A minibinder against a LytTR family DNA-binding domain

The binder covered a largely hydrophobic surface of a LytTR family DNA-binding domain-containing protein from Bacteroidota, spanning the start of the chain, adjoining strands and a helix. All structures and outcomes came from comparing computed models, and none was measured.

Target sequence: MVKVNVNDIYWIESLRDYIKVVLKDKALISKQKISLLEELLPEDGFIRIHRSFIVSVDKVESYHSHKLEIAGKELPIGRNFRNDCQRRFKLAF

Starting binder sequence (64 residues): MSEELYKLVKELYEELMERAKKRGDKKMERKVRNVVEINVKNGNIEVAILYLQLMRDVIERKEQ

Here is the predicted structure of the unmutated complex.
């Protein structure tokens, strides 16, 4: 019985023609545009932080102006995404 | 690939197509069809299930 829950998603990463859906213990790869995931993922739980990254808000460990940490990894915040990220994270950090 | 996973894809696909048709949501119908066709063709059955579950969540939010 295989069930992948939206709450298991840490981040989505764009890799040219593919995206990687990063979970706690594995990643799923598919030939899809990251914009599909941005449209489908719940807006109250996920935010686009870079042209190549969407992150689960509740799993972010630390937030800075140009980057954040999630699952022990450091991901960049794109210049065009910094204001939206600041508004989203201003009360948590 | 487990036959159980393909059965789940089929069940989710049929459910979502029926619900999208009842709403007249042709954009969702196309998304459901395209996601299944692309990911089943490429053998990415787990991610197809994930995307179908996400689309079901979207439809449920629209119905509420």
């Amino acid at each position: 019985m295989v069930k992948v829950n939206v709450n298991d998603i840490y981040w989505i990463e764009s890799l040219r023609d593919y995206i990687k859906v990063v979970l706690k213990d594995k990643a799923l790869i598919s030939k899809q545009k990251i914009s599909l995931l941005e449209e489908l993922l719940p807006e109250d739980g996920f935010i686009r932080i870079h042209r190549s990254f969407i992150v689960s808000v509740d799993k972010v460990e630390s937030y800075h102006s140009h980057k954040l940490e999630i699952a022990g990894k450091e991901l960049p915040i794109g210049r065009n995404f910094r204001n939206d990220c600041q508004r989203r994270f201003k009360l948590a950090f | 690939m487990s036959e159980e996973l393909y059965k789940l894809v089929k069940e989710l696909y049929e459910e979502l197509m029926e619900r999208a048709k009842k709403r007249g949501d042709k954009k969702m119908e196309r998304k459901v069809r395209n996601v299944v066709e692309i990911n089943v063709k490429n053998g990415n059955i787990e991610v197809a299930i994930l995307y179908l579950q996400l689309m079901r969540d979207v439809i449920e939010r629209k119905e509420q």

Initially, the binder's third helix laid Val47, Leu50, Tyr51, Leu54, Met55 and Val58 across this surface. At the margins, binder Lys31 and Glu46 formed salt bridges with target Glu39 and Lys26, respectively. Every mutation below was made in the binder and judged against the best design so far.

(1) Q53M replaced a third-helix glutamine that grazed target Lys3 and Val4. The mutant looked like a large step backward in predicted binding and was set aside. It could not be placed reliably on the target, a result that the glutamine's slight contacts did not explain.

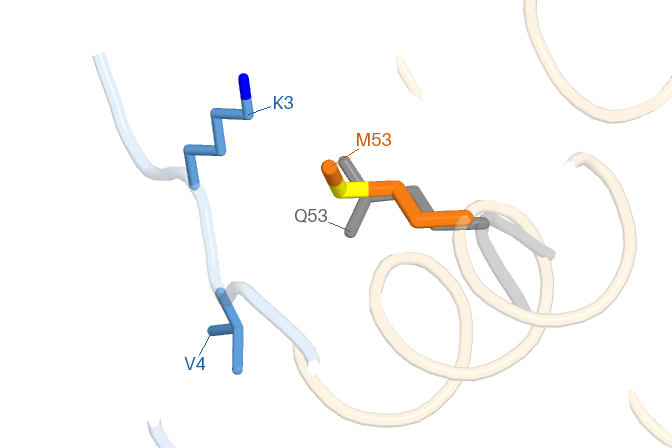
Q53M overlaid on the earlier pose near target Lys3 and Val4, with the old side chain gray, the new one orange and target residues blue. These views use one predicted model apiece and draw its polar contacts as dashes; the discussion ignores those that don't recur across predictions.

(2) L8Q altered a first-helix leucine with no persistent target contact. According to the model, it likely enhanced binding, and it was carried forward. Gln8 lay against target Met1 and hydrogen-bonded to the backbone of Val2, suggesting that a polar side chain suited this exposed stretch of main chain.

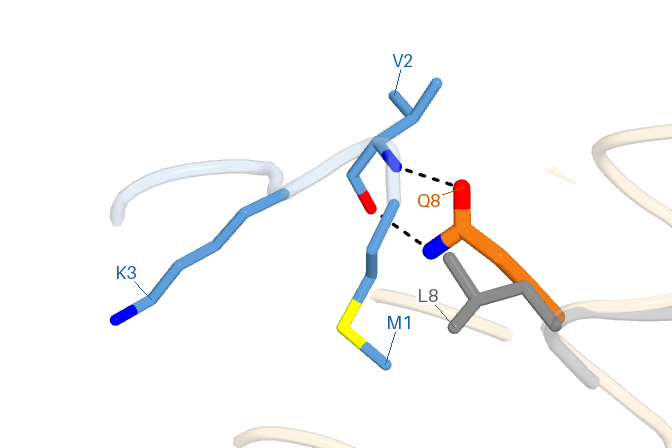
L8Q beside target Met1, Val2 and Lys3.

(3) N39D changed a second-helix asparagine that brushed target Ser30, Lys31 and Gln32. When it was introduced, predicted binding improved, and the mutation was kept. Asp39 hydrogen-bonded to target Ser30 and Gln32, while binder Lys31 gained contact with target Leu36. The carboxylate probably made a better acceptor for these hydroxyl and amide donors.

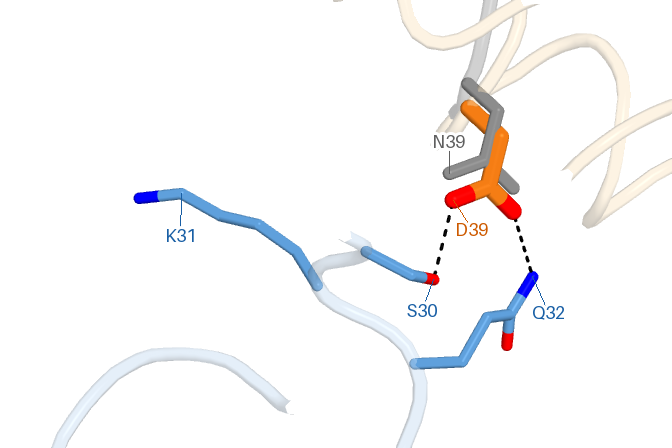
N39D beside target Ser30, Lys31 and Gln32.

(4) V35H replaced a second-helix valine in marginal contact with target Gln32. Once it was introduced, the modelled interaction weakened greatly. His35 hydrogen-bonded to target Gln32 and rested against Leu36, but binder Lys31 lost its own contact with Leu36. The ring may have crowded this region at a cost exceeding the value of its new bonds.

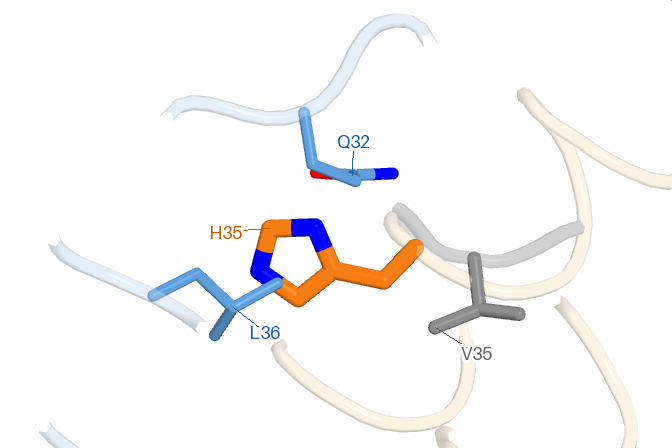
V35H beside target Gln32 and Leu36.

(5) Q53N shortened the glutamine that skirted target Val2, Lys3 and Val4. It left predicted affinity much as it was and was not retained. Asn53 had no lasting target contact, so the glutamine's contacts appeared dispensable, making the methionine result harder to explain.

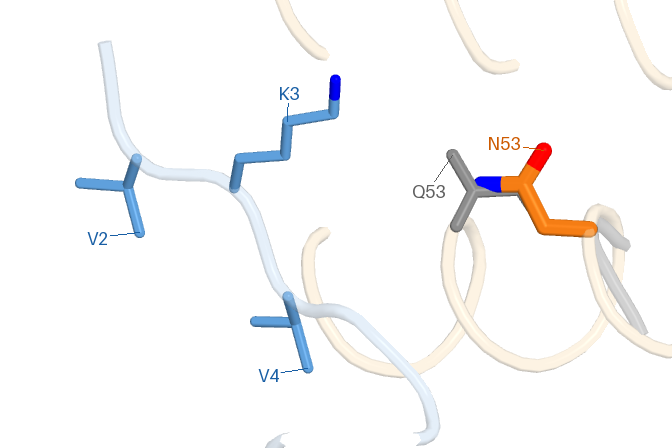
Q53N near target Val2, Lys3 and Val4.

(6) L5M, D39N and N42E were combined. Leu5 had touched target Val2, Asp39 had bonded to Ser30 and Gln32, and Asn42 had grazed Lys31. For this combination, predicted binding got worse. Met5 still met target Val2, Glu42 found no stable partner, and Asn39 bonded only to Ser30. Reversing the earlier aspartate gain was a plausible cause, although this design did not isolate it.

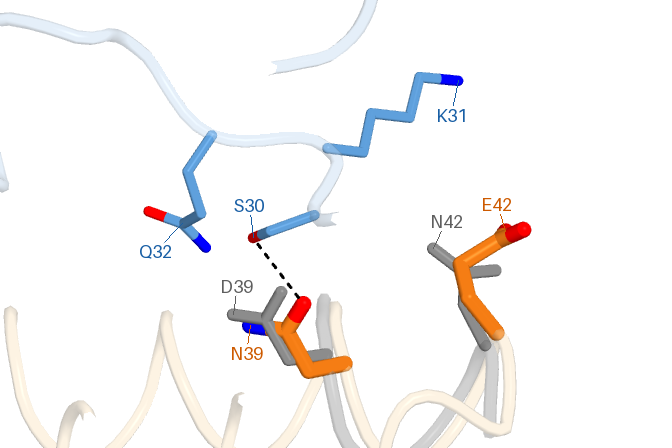
D39N and N42E near target Ser30, Lys31 and Gln32.

(7) D39A removed the carboxylate bonded to target Ser30 and Gln32. The mutant appeared to be a major setback for predicted binding. Ala39 no longer engaged the target, and binder Leu50 lost contact with target Ile9, suggesting that the hydrogen bonds helped seat the wider interface.

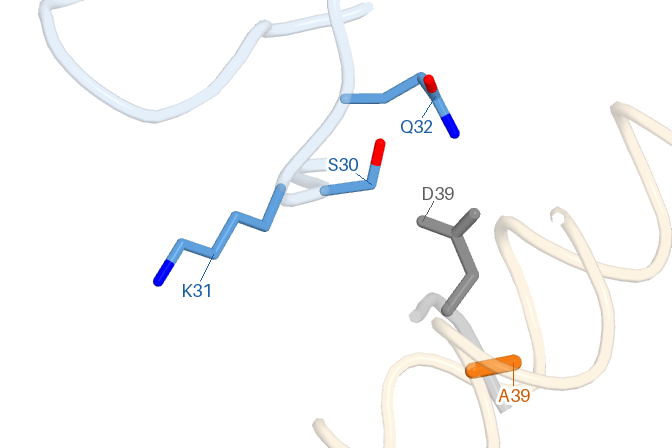
D39A near target Ser30, Lys31 and Gln32.

(8) I49R replaced a third-helix isoleucine that only brushed target Val2. The model indicated little effect on binding, and the mutation was dropped. Arg49 lay along target Lys3, but binder Leu5 and Gln8 lost their interactions with target Val2. Gains and losses at this edge may have cancelled.

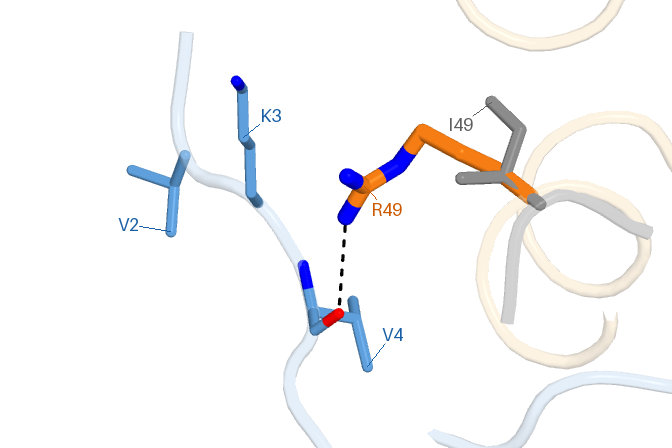
I49R beside target Val2, Lys3 and Val4.

(9) L54R changed a third-helix leucine nestled against target Val6, Leu40 and Leu41. With it in place, predicted binding was severely weakened. No dependable bound arrangement emerged, presumably because a long, charged side chain could not be buried among these aliphatic residues.

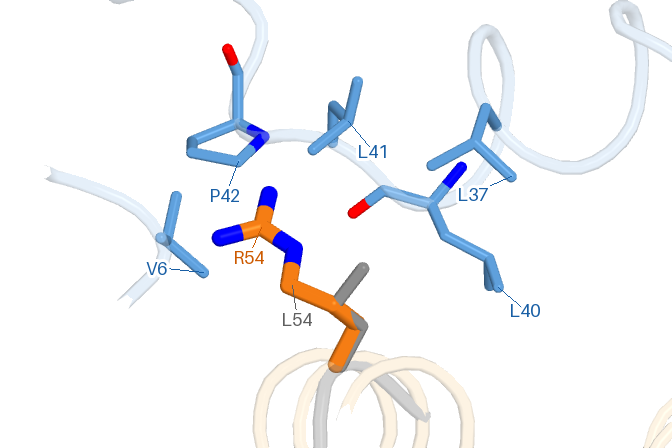
L54R overlaid on the earlier pose, with target Val6, Leu37, Leu40, Leu41 and Pro42.

(10) Y51E replaced a third-helix tyrosine that hydrogen-bonded to target Ser30 and lay against Gln32 and Leu37. After the change, the modelled interaction persisted essentially unaltered, and the tyrosine stayed. Glu51 bonded to target Ser30 and Gln32 but no longer reached Leu37, while binder Asp39 and Asn44 lost their bonds to target Gln32 and Ile29, respectively. New polar contacts apparently offset the losses.

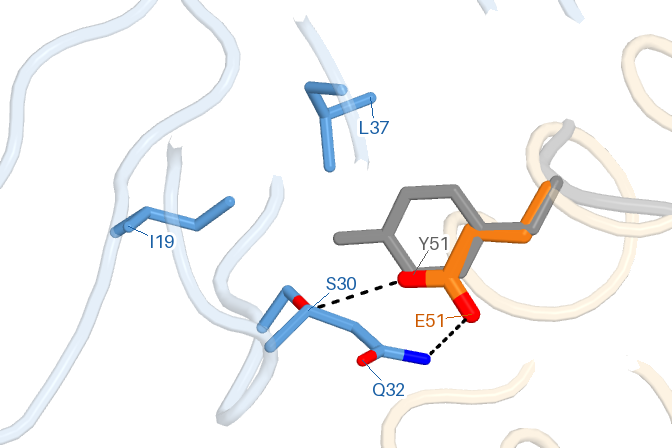
Y51E with target Ile19, Ser30, Gln32 and Leu37.

(11) V32I, N42E and Y51L were made together. Val32 had no regular target contact, Asn42 grazed target Lys31, and Tyr51 met Ser30, Gln32 and Leu37. The combination improved predicted affinity, and all three were carried forward. Ile32 stayed clear of the target, Glu42 formed a salt bridge with target Lys31, and Leu51 kept the contacts with Gln32 and Leu37. Binder Gln8 lost its backbone bond to target Val2. Charge pairing or a better-fitting leucine may have helped, but neither was isolated, and Glu42 had formed no such bridge in design 6.

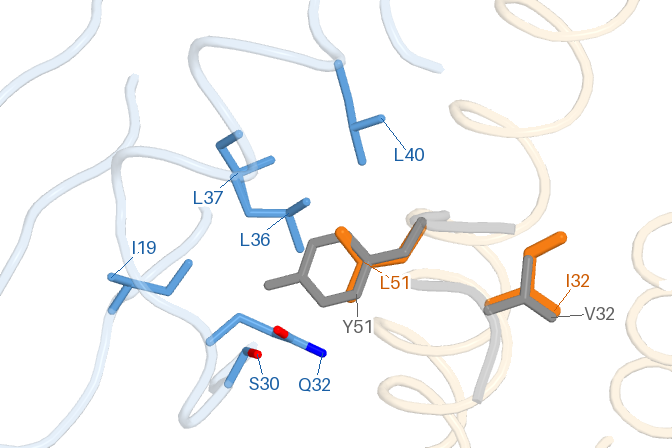
Y51L and V32I with target Ile19, Ser30, Gln32, Leu36, Leu37 and Leu40.

(12) E46H replaced the third-helix glutamate that paired with target Lys26 and touched Val2 and Leu28. Here predicted binding stayed about where it was, and the glutamate was retained. His46 kept only the Leu28 contact, while binder Gln8 regained its bond to target Val2. The salt bridge was perhaps worth little, or its loss was compensated.

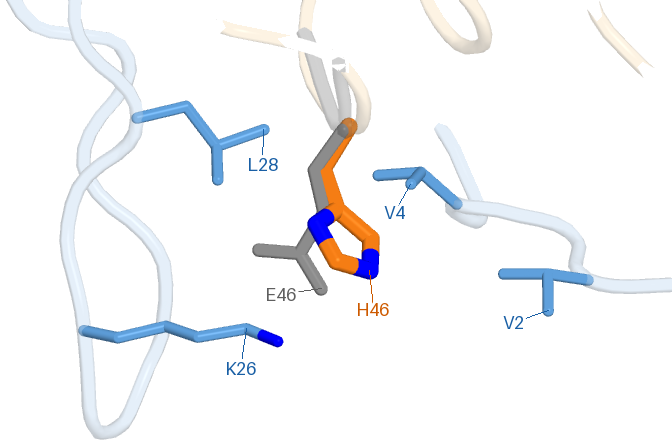
E46H with target Val2, Val4, Lys26 and Leu28.

(13) D39N, E42P and L50D altered residues that had engaged, respectively, target Ser30 and Gln32, Lys31, and Val4 and Ile9. The mutant looked like a step backward in predicted binding. The binder shifted, and although Asn39 kept both hydrogen bonds, Pro42 lost the salt bridge. Asp50 left target Ile9 and took over Lys26 from binder Glu46. A charge on the hydrophobic patch, a helix-disrupting proline and the neutral amide could each have contributed.

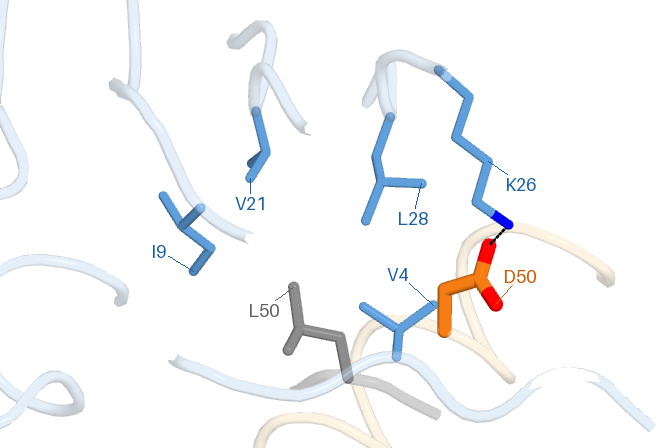
L50D with target Val4, Ile9, Val21, Lys26 and Leu28.

(14) Q8D changed the glutamine that by now only skimmed target Met1 and Val2. By the model's account, it likely made no difference to binding, and it was not adopted. Asp8 rested against target Met1, suggesting that either polar residue could serve at this edge.

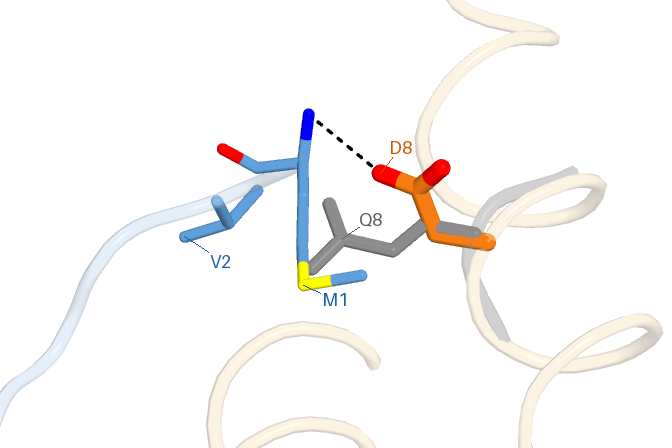
Q8D beside target Met1 and Val2.

(15) V47K replaced a third-helix valine seated on target Leu28 and Ser30. When it entered the best design so far, predicted binding fell sharply. The model found no convincing placement, probably because lysine was too long and too charged for this enclosed site.

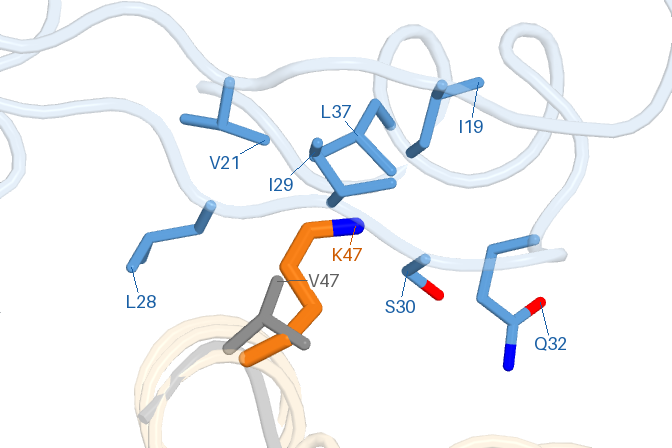
V47K overlaid near target Ile19, Val21, Leu28, Ile29, Ser30, Gln32 and Leu37.

(16) N44E changed the loop asparagine that hydrogen-bonded to the backbone of target Ile29. Once it was made, the modelled interaction remained much the same, and the asparagine was kept. Glu44 lay against target Ile29 without the bond, which therefore seemed inessential.

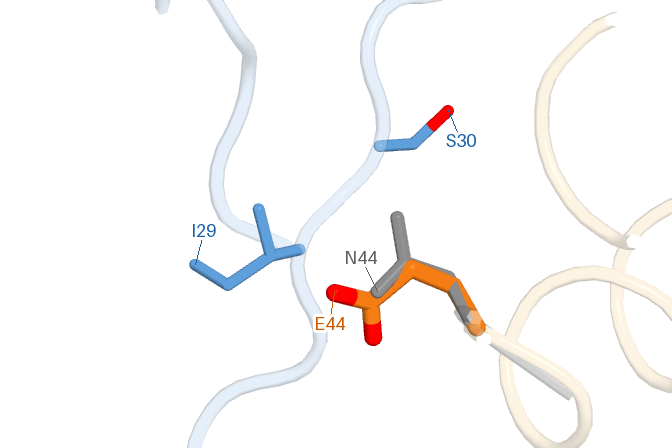
N44E beside target Ile29 and Ser30.

(17) D39Y put an aromatic ring in place of the aspartate bonded to target Ser30 and Gln32. It greatly weakened predicted affinity. Tyr39 bonded to Ser30 and leaned on Gln32, but the binder moved, and its Lys31 lost both target Leu36 and the salt bridge to Glu39. The site appeared to need a compact hydrogen-bonding group.

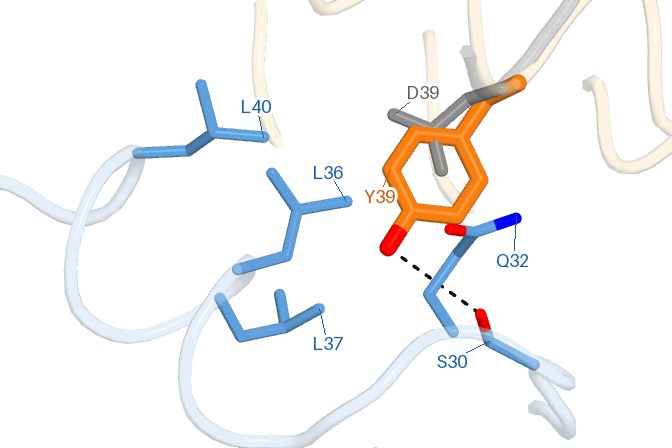
D39Y with the old binder overlaid on the new pose, near target Ser30, Gln32, Leu36, Leu37 and Leu40.

(18) L5F, L50A and V58I changed residues that had touched, respectively, target Val2, Val4 and Ile9, and Leu40. In this case, predicted binding got far worse. In a shifted pose, Phe5 met target Met1, Ala50 exchanged Ile9 for Leu28, and Ile58 added Val6. Binder Asn44 and Glu46 lost their polar links. Underfilling the hydrophobic patch with alanine was one possible cause, inseparable from the other two changes.

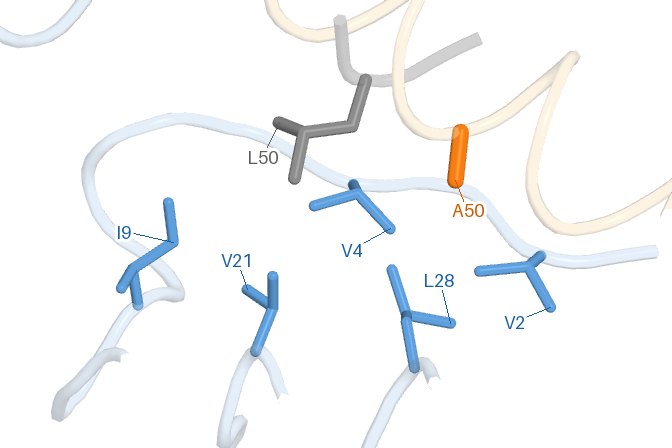
L50A with target Val2, Val4, Ile9, Val21 and Leu28.

(19) E4Q, L50F and Q53Y were combined. Glu4 had grazed target Met1, Leu50 had rested on Val4 and Ile9, and Gln53 had brushed Val4. The mutant looked roughly neutral for predicted binding and was not taken forward. Gln4 had no consistent contact, Tyr53 met target Lys3, and Phe50 extended to Val21, Leu28 and Leu37. Binder Leu54 lost target Val6, so the added bulk may simply have redistributed the packing.

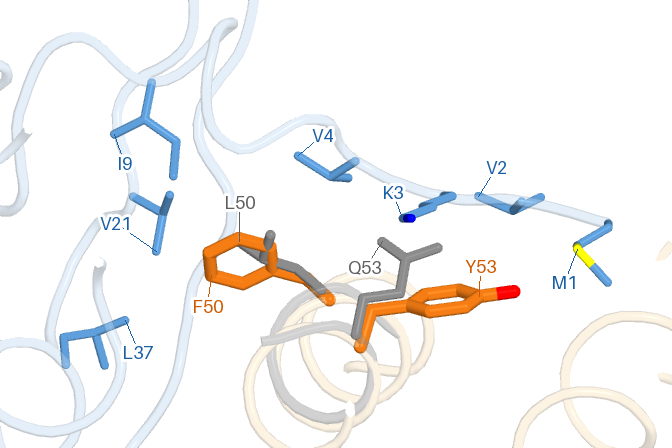
L50F and Q53Y with target Met1, Val2, Lys3, Val4, Ile9, Val21 and Leu37.

The best design overall was design 11, carrying L8Q, V32I, N39D, N42E and Y51L. Its interface was confidently modelled, and its predicted binding was far better than that of the starting design.

Final binder sequence: MSEELYKQVKELYEELMERAKKRGDKKMERKIRNVVEIDVKEGNIEVAILLLQLMRDVIERKEQ

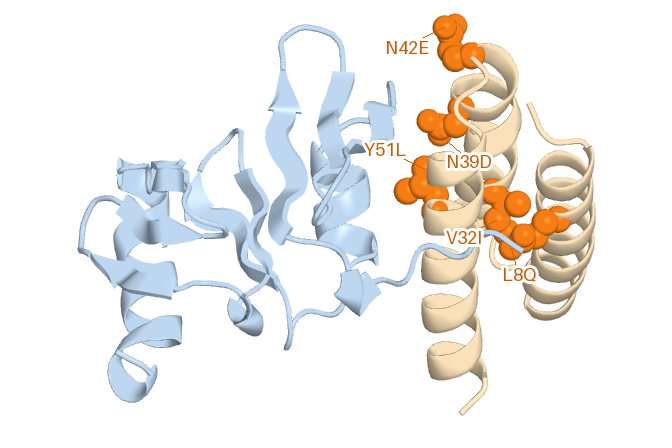
The final complex, with the target pale blue, the binder pale orange and the side chains that differ from the start shown as orange spheres.

For this target, the predictions favored a hydrophobic third helix anchored by a compact polar contact. Binder Val47 sat on target Leu28, Leu50 on Val4 and Ile9, and Leu54 on Val6, Leu40 and Leu41, with Met55 and Val58 also covering Leu40. Charged replacements at binder positions 47 and 54 were strongly disfavored, while position 50 appeared to prefer a large nonpolar side chain, on evidence from combined mutations only. Binder position 39 favored aspartate, bonded to target Ser30 and Gln32, over asparagine and especially over alanine or tyrosine.

Around this core, the models favored glutamine over leucine at binder position 8, where aspartate later served equally well. Leu51 and Glu42 were favored as part of a group, the latter pairing with target Lys31. Binder positions 44, 46, 49 and 51 tolerated substitution, whereas histidine at 35 and methionine at 53 were predicted to be changes to avoid.